A tryptophan sits near the end of a helix in the DUF1249 domain-containing protein from Halomonadaceae, just before the chain turns into a strand. Its indole ring offers a partner both a broad nonpolar face and a hydrogen bond donor. The partner here is an 83-residue minibinder with two helices and three strands.

Target sequence: MHRHETSITLNDLIYAVIPNLNSAEKLVFSTLDSLIEEATTPLDILKRTEQRQAFGLEVHRIRINLEHLLNSYRPEVDAILRSEGEHQGPVVEADHHEADAIRSAIDIYQHVCAFQRGERPHPHLNAKSSWQTFIAQTVTAWHQHCLYNVAIGLSGLPV

Starting binder: SKEELMDKVVELARRLDEEAEGPVLILIGLDEKGEIHINMFFFKDGEPAIYRMLIFPPDESEERVLSTIEKSFRRAEEELRRQ

Backbone model:
Amino acid sequence: MHRHETSITLNDLIYAVIPNLNSAEKLVFSTLDSLIEEATTPLDILKRTEQRQAFGLEVHRIRINLEHLLNSYRPEVDAILRSEGEHQGPVVEADHHEADAIRSAIDIYQHVCAFQRGERPHPHLNAKSSWQTFIAQTVTAWHQHCLYNVAIGLSGLPV
Amino acid sequence: SKEELMDKVVELARRLDEEAEGPVLILIGLDEKGEIHINMFFFKDGEPAIYRMLIFPPDESEERVLSTIEKSFRRAEEELRRQ
Repeated sequence: MHRHETSITLNDLIYAVIPNLNSAEKLVFSTLDSLIEEATTPLDILKRTEQRQAFGLEVHRIRINLEHLLNSYRPEVDAILRSEGEHQGPVVEADHHEADAIRSAIDIYQHVCAFQRGERPHPHLNAKSSWQTFIAQTVTAWHQHCLYNVAIGLSGLPV
Repeated sequence: SKEELMDKVVELARRLDEEAEGPVLILIGLDEKGEIHINMFFFKDGEPAIYRMLIFPPDESEERVLSTIEKSFRRAEEELRRQ
């Protein structure tokens, strides 16, 4: 059963999210590089190269925001590393850019895993989401991931 | 006891919503790992403006859970006022 990996401690970021993103990145780049080498037409080469570049930009955006989050917790990161993962770490507080980066990193890894099992087509890139898309994705992930879920304060929403 | 904690988190969130300076949406969750998820959206002029996510480890104390939620909420309201 695939886990919905929206839950994040600082320990999870260091030992799961980031290493899993690294592994997924390697597989996607290796796959795209092979497709570029095997392409027989200039149009296919261009398409695959654009896909590779777009994926690289997405991963770069994710890493910048994850680094920003980790820098906010520098002493706690150092403590977790010294404990060799024995600490769960502190509460993680993230803004919407950082939370989006965490979710995107998890989604990339989950798509790669599903692709390797033959359950999904190869990973694809989505356009940058709006506030409305981000809210909808966050509500959906929360409702699907959490066994207990309560929403408060819907009055005054612009819907 | 976890159920009792979650009831207290909901009670806090209802109070924060009632006291809120503007429209808010607070999503409260507990996952299968025992982690508490708090997602807070703050709205200004009919549009989303600030978001905060808090994820508490399973062994976090009740006092720290409740105080951190309130502190994060109030800090977000301060940021909203400055926009």

All structures and changes in binding described here are computed, not measured. Each round mutates the best design so far, called the reference, and is judged against it.

Round 1 makes M6Y/E63H. In the binder's first helix, Met6 rests against target Tyr148, while Glu63 in the second has no steady partner. The predicted verdict is an improved binder, which becomes the reference. Tyr6 keeps the Tyr148 contact and hydrogen bonds to the backbone of target Asn149 and Val150. His63 hydrogen bonds to target Tyr15 and touches Glu84. Both rings plausibly help by combining packing with polar bonding, but they arrive together and the pose shifts, so neither earns separate credit.

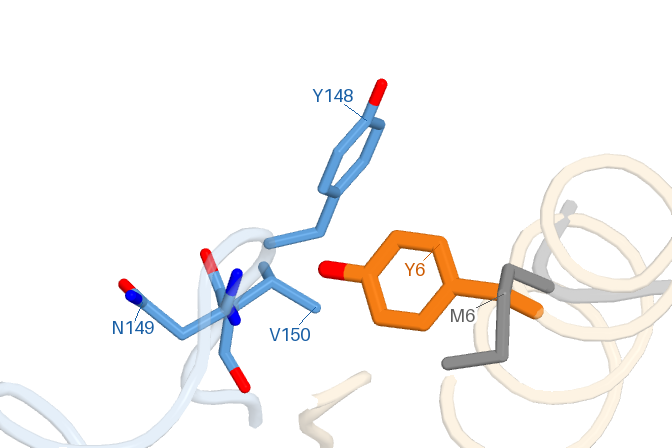
M6Y beside target Tyr148, Asn149 and Val150, with the old binder laid onto the new pose, the old side chain gray, the new one orange and target residues blue. Throughout, dashed lines are the polar contacts of just the one model drawn; only those that persist from model to model count as bonds in the text.

Round 2 makes I28W in the first strand. Binder Ile28 touches target Val150 and Ile152, and its backbone hydrogen bonds to Trp142 and Val150. The calculations indicate that the mutation strongly disfavors complex formation. No reliable pose emerges, possibly because an indole is too bulky to fit where the two proteins' strands pair.

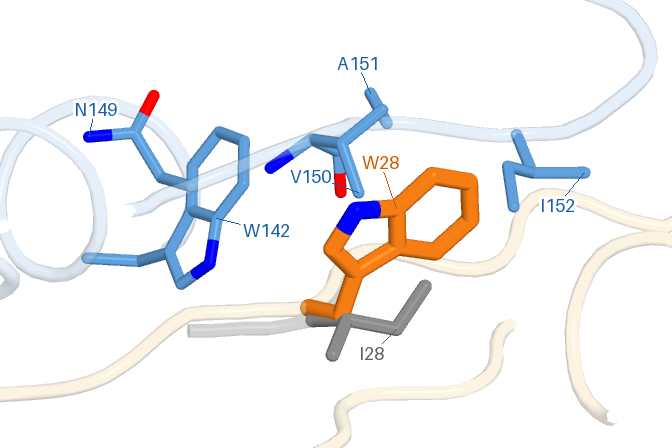
I28W laid onto the earlier pose, with target Trp142 and Asn149 through Ile152.

Round 3 makes V9I, at a position in the first helix with no lasting target contact. The variant probably binds much more strongly, and it becomes the reference. Ile9 also stays clear of the target, though binder Leu25 now meets target Leu154, binder Lys71 meets Asn11, and some other contacts lapse. The extra carbon may adjust the binder's internal packing, but the contacts do not explain so large a gain.

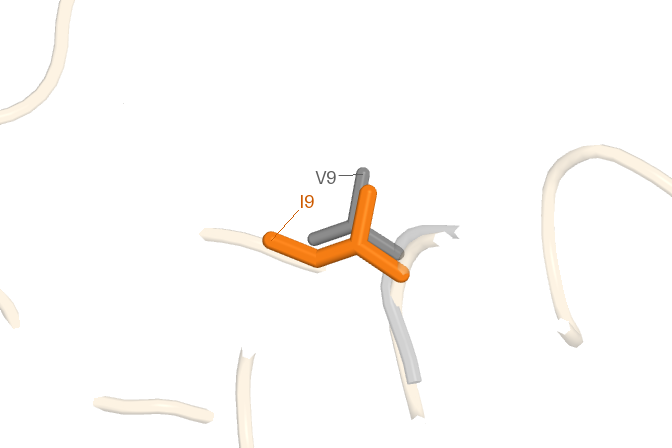
V9I, with no target residue near enough to draw.

Round 4 makes F41L in the second strand, where Phe41 lies against target Trp131, Phe134, Ile135 and Thr138. Predicted affinity worsens sharply. Leu41 reaches only Phe134 and Ile135, and the hydrogen bond from binder Ile28 to target Trp142 disappears. Leucine seems too small to span this helical face as the flat ring does.

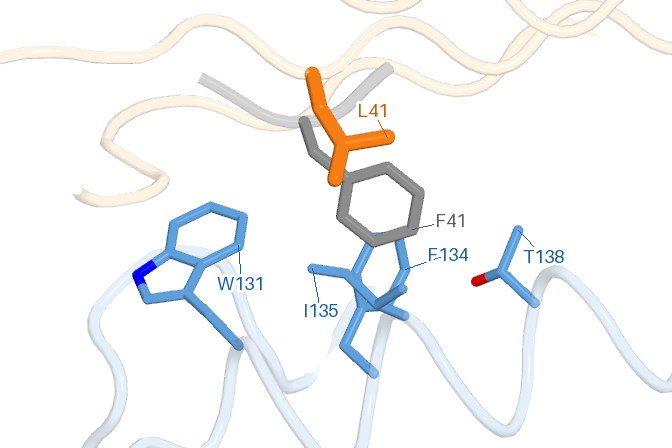
F41L with target Trp131, Phe134, Ile135 and Thr138.

Round 5 makes A49S/L54N in the third strand. Ala49 grazes target Trp131, and Leu54 grazes Pro19, Asn20 and Ser23. Modelled binding is probably indistinguishable from that of the reference, which stays. Ser49 remains marginal, while Asn54 hydrogen bonds to target Asn20 and Ser23. These bonds may only repay the cost of stripping water from the polar groups, or the serine may offset a benefit.

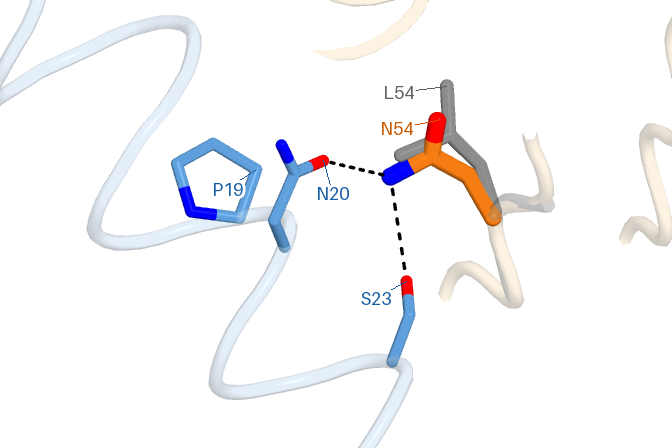
L54N with target Pro19, Asn20 and Ser23.

Round 6 makes E3R near the binder's amino terminus, where Glu3 leans on target Tyr148. The expected effect is binding that is neither stronger nor weaker, and the mutation is not kept. Arg3 only brushes the tyrosine. Tolerance of a reversed charge suggests that this position contributes little.

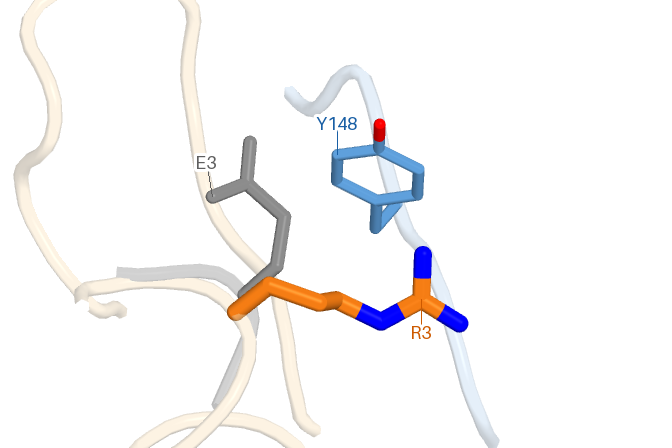
E3R beside target Tyr148.

Round 7 makes P48V/L54F. Binder Pro48 sits against target Trp131 and Ile135, and Leu54 skims the patch around Ser23. The computed verdict is a severely impaired binder. Phe54 touches Ser23, but Val48 loses Ile135, and binder Tyr51 parts from Trp131. Proline may shape the third strand to fit the target helix, although the bulky phenylalanine could also be responsible.

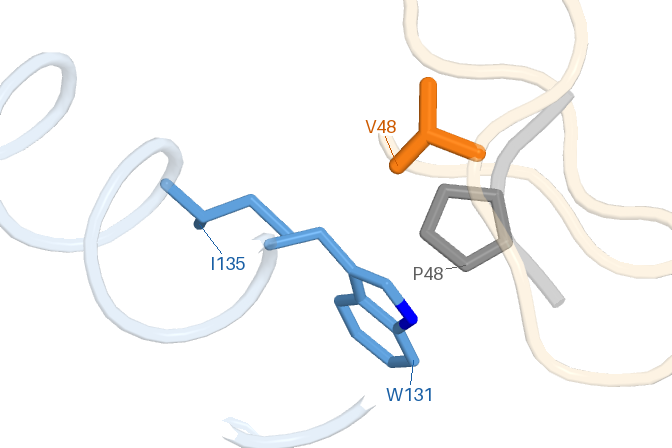
P48V with target Trp131 and Ile135.

Round 8 makes L54V/K71E. Leu54 has only glancing contacts, whereas Lys71, in the second helix, forms a salt bridge with target Asp12, hydrogen bonds to Asn11 and lies along Tyr15. By calculation, the pair weighs heavily against complex formation. Neither new residue holds a steady contact, the pose shifts, and binder Glu35 loses its salt bridge to target Lys26. Placing a negative charge near Asp12 is the likeliest cause, though it is not tested alone.

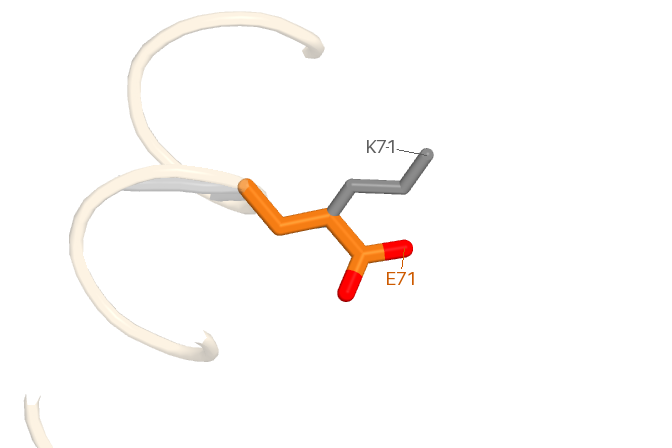
K71E, with the old binder laid onto the new pose and no target residue close enough to draw.

Round 9 makes G29V/H63L. Gly29, in the first strand, lightly touches target Trp142, Cys146, Tyr148 and Asn149, while His63 engages Tyr15 and Glu84. This variant probably binds far less strongly. Leu63 retains Glu84 but loses Tyr15, to which its side chain cannot hydrogen bond. Val29 presses on Trp142 and Cys146, and binder Asp31 and His37 lose contact with that cysteine. Crowding, the missing hydrogen bond or both could account for the result.

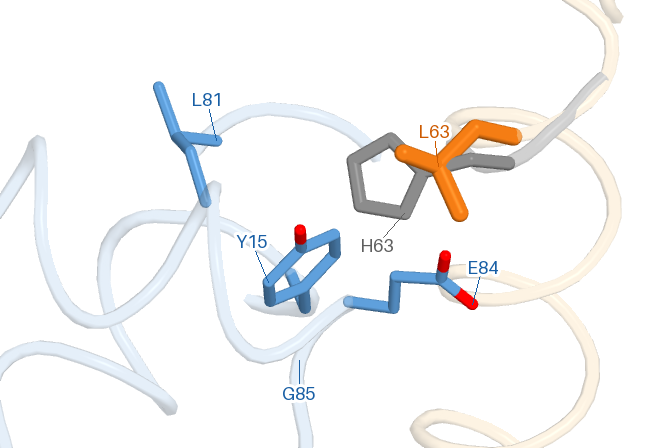
H63L with target Tyr15, Leu81, Glu84 and Gly85.

Round 10 makes H37N/F41L in the second strand. His37 contacts target His145 and Cys146, and Phe41 covers the helical face from Trp131 to Thr138. Computed affinity for the target falls. Asn37 meets Trp142 instead, and Leu41 holds only Trp131 and Ile135. The loss is milder than with F41L alone, so the asparagine may compensate in part, but leucine again appears to cover too little surface.

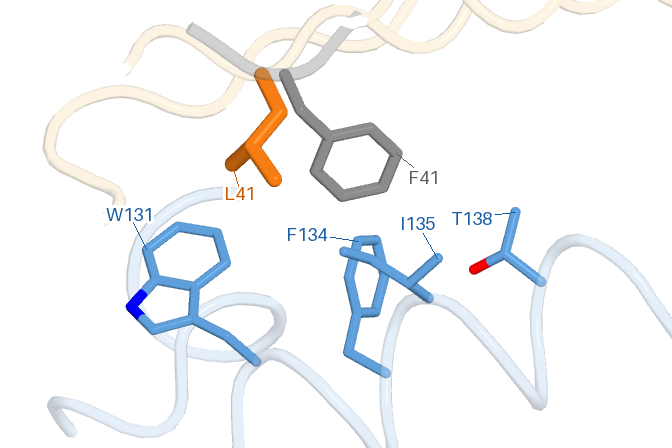
F41L in the double mutant, with target Trp131, Phe134, Ile135 and Thr138.

Round 11 makes L27F/R52N. Binder Leu27, in the first strand, nestles among target Val139, Trp142 and Ala151, while Arg52, in the third, rests on Tyr109. The complex is predicted to be looser than the reference. Phe27 keeps those partners and adds Ile135, but binder Pro48 loses that same residue, and Asn52 scarcely reaches Tyr109. The larger ring may displace its neighbors, or the shorter side chain at 52 may give up useful packing.

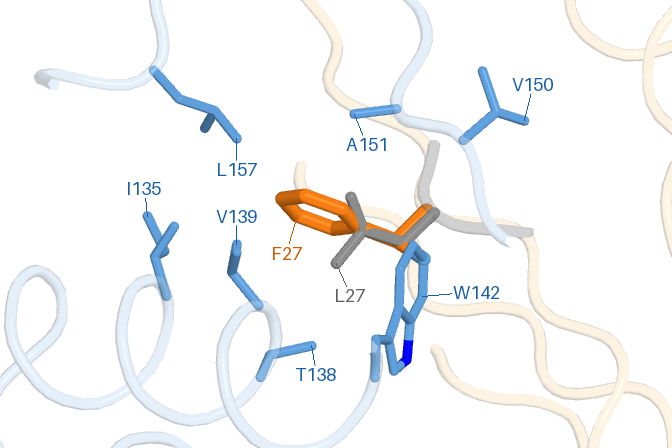
L27F among target residues including Ile135, Val139, Trp142 and Ala151.

Round 12 makes V24L in the first strand, where the backbone of Val24 pairs with that of target Leu154. The likely effect on binding is neutral, and the reference is unchanged. Leu24 makes the same hydrogen bond, as is reasonable for an interaction that does not involve the side chain.

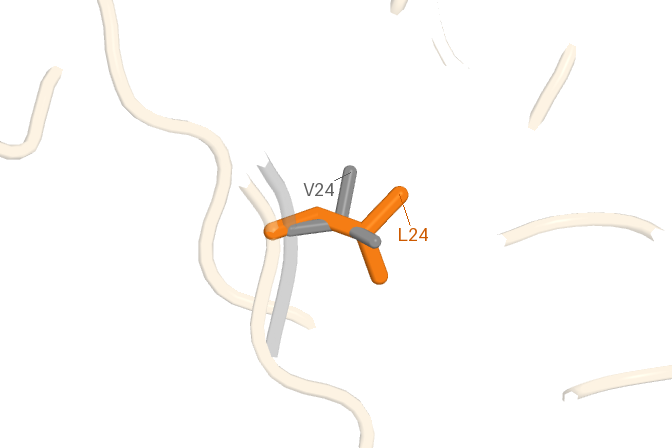
V24L, with no target residue close enough to be shown.

Round 13 makes I50L/L54N. Binder Ile50 just brushes target Trp131, as Leu54 does Pro19, Asn20 and Ser23. The modelled verdict is an improved binder, and it becomes the reference. Leu50 stays peripheral, and Asn54 again hydrogen bonds to Asn20 and Ser23. The same bonds bring no net gain alongside A49S, so the accompanying mutation seems to matter, for reasons the contacts do not reveal.

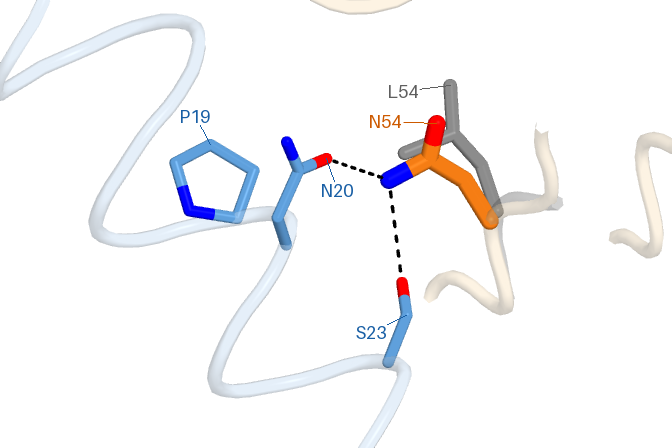
L54N in the I50L/L54N variant, with target Pro19, Asn20 and Ser23.

Round 14 makes D31N/F43H. Binder Asp31 hydrogen bonds to target His145 and touches Cys146, while Phe43 covers Ile135. The calculations indicate that the pair greatly disfavors association. The variant cannot be placed with confidence, so any explanation is tentative. Removing the charge beside His145 and putting a polar ring against Ile135 could each be costly.

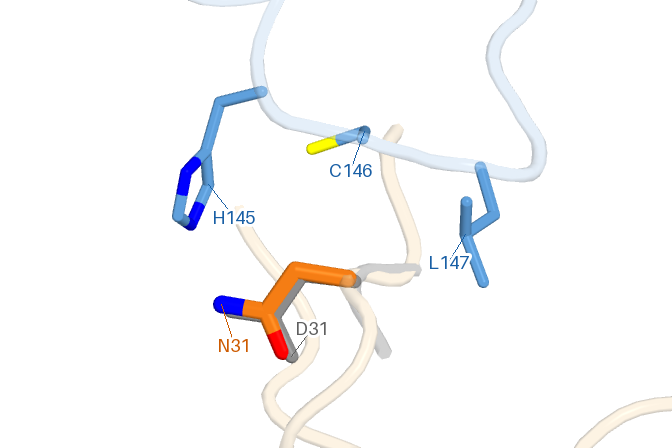
D31N laid onto the earlier pose, with target His145, Cys146 and Leu147.

Round 15 makes L27T/K71R. Binder Leu27 contacts target Val139, Trp142 and Ala151, and Lys71 engages Asn11, Asp12 and Tyr15. The variant is expected to bind much less strongly. Arg71 preserves the salt bridge and hydrogen bond, but Thr27 retains only Ala151, and the binder's hydrogen bonds to target Trp142 and His145 vanish. Suspicion therefore falls mainly on the small, polar threonine in a nonpolar site.

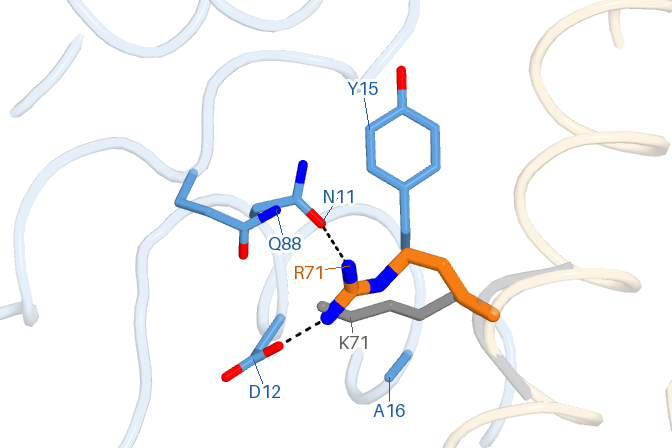
K71R with target Asn11, Asp12, Tyr15, Ala16 and Gln88.

The best design overall is the one from round 13, carrying M6Y/V9I/I50L/L54N/E63H. It is predicted to bind far better than the starting binder, through a confidently modelled interface.

Final binder: SKEELYDKIVELARRLDEEAEGPVLILIGLDEKGEIHINMFFFKDGEPALYRMNIFPPDESEHRVLSTIEKSFRRAEEELRRQ

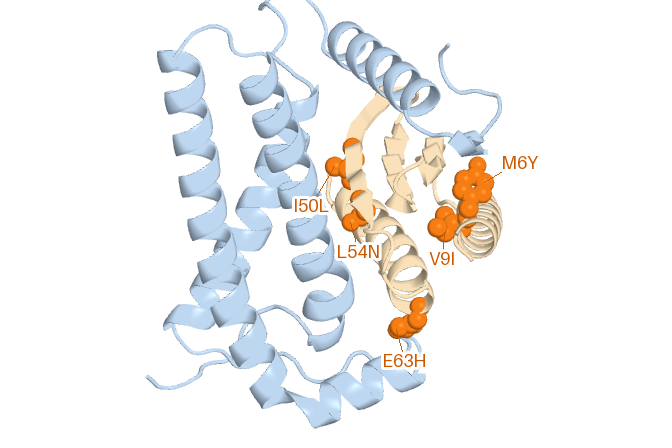
The final complex, with the target pale blue, the binder pale orange and side chains that differ from the start as orange spheres.

The predictions favor a binder whose first strand pairs with the target backbone from Leu147 to Leu154 and whose sheet lays nonpolar side chains on the helix running from Trp131 to Trp142. The clearest preference is for phenylalanine over leucine at binder position 41, and for isoleucine over the much larger tryptophan at 28. Paired mutations suggest, less directly, keeping a medium aliphatic residue at 27, glycine at 29, aspartate at 31, phenylalanine at 43, proline at 48 and arginine at 52.

Around this core, the favored binder has a tyrosine at 6 reaching the target backbone, a histidine at 63 bonding to target Tyr15, and a positive charge at 71 facing Asp12. Asparagine at 54 suits target Asn20 and Ser23, though its predicted gain appears only alongside Leu50. Isoleucine at 9 is strongly favored despite making no steady contact, while positions 3 and 24 tolerate the changes tried. The predictions argue against adding bulk in the middle of the paired strand, making the nonpolar core smaller or more polar, and placing an acid opposite target Asp12.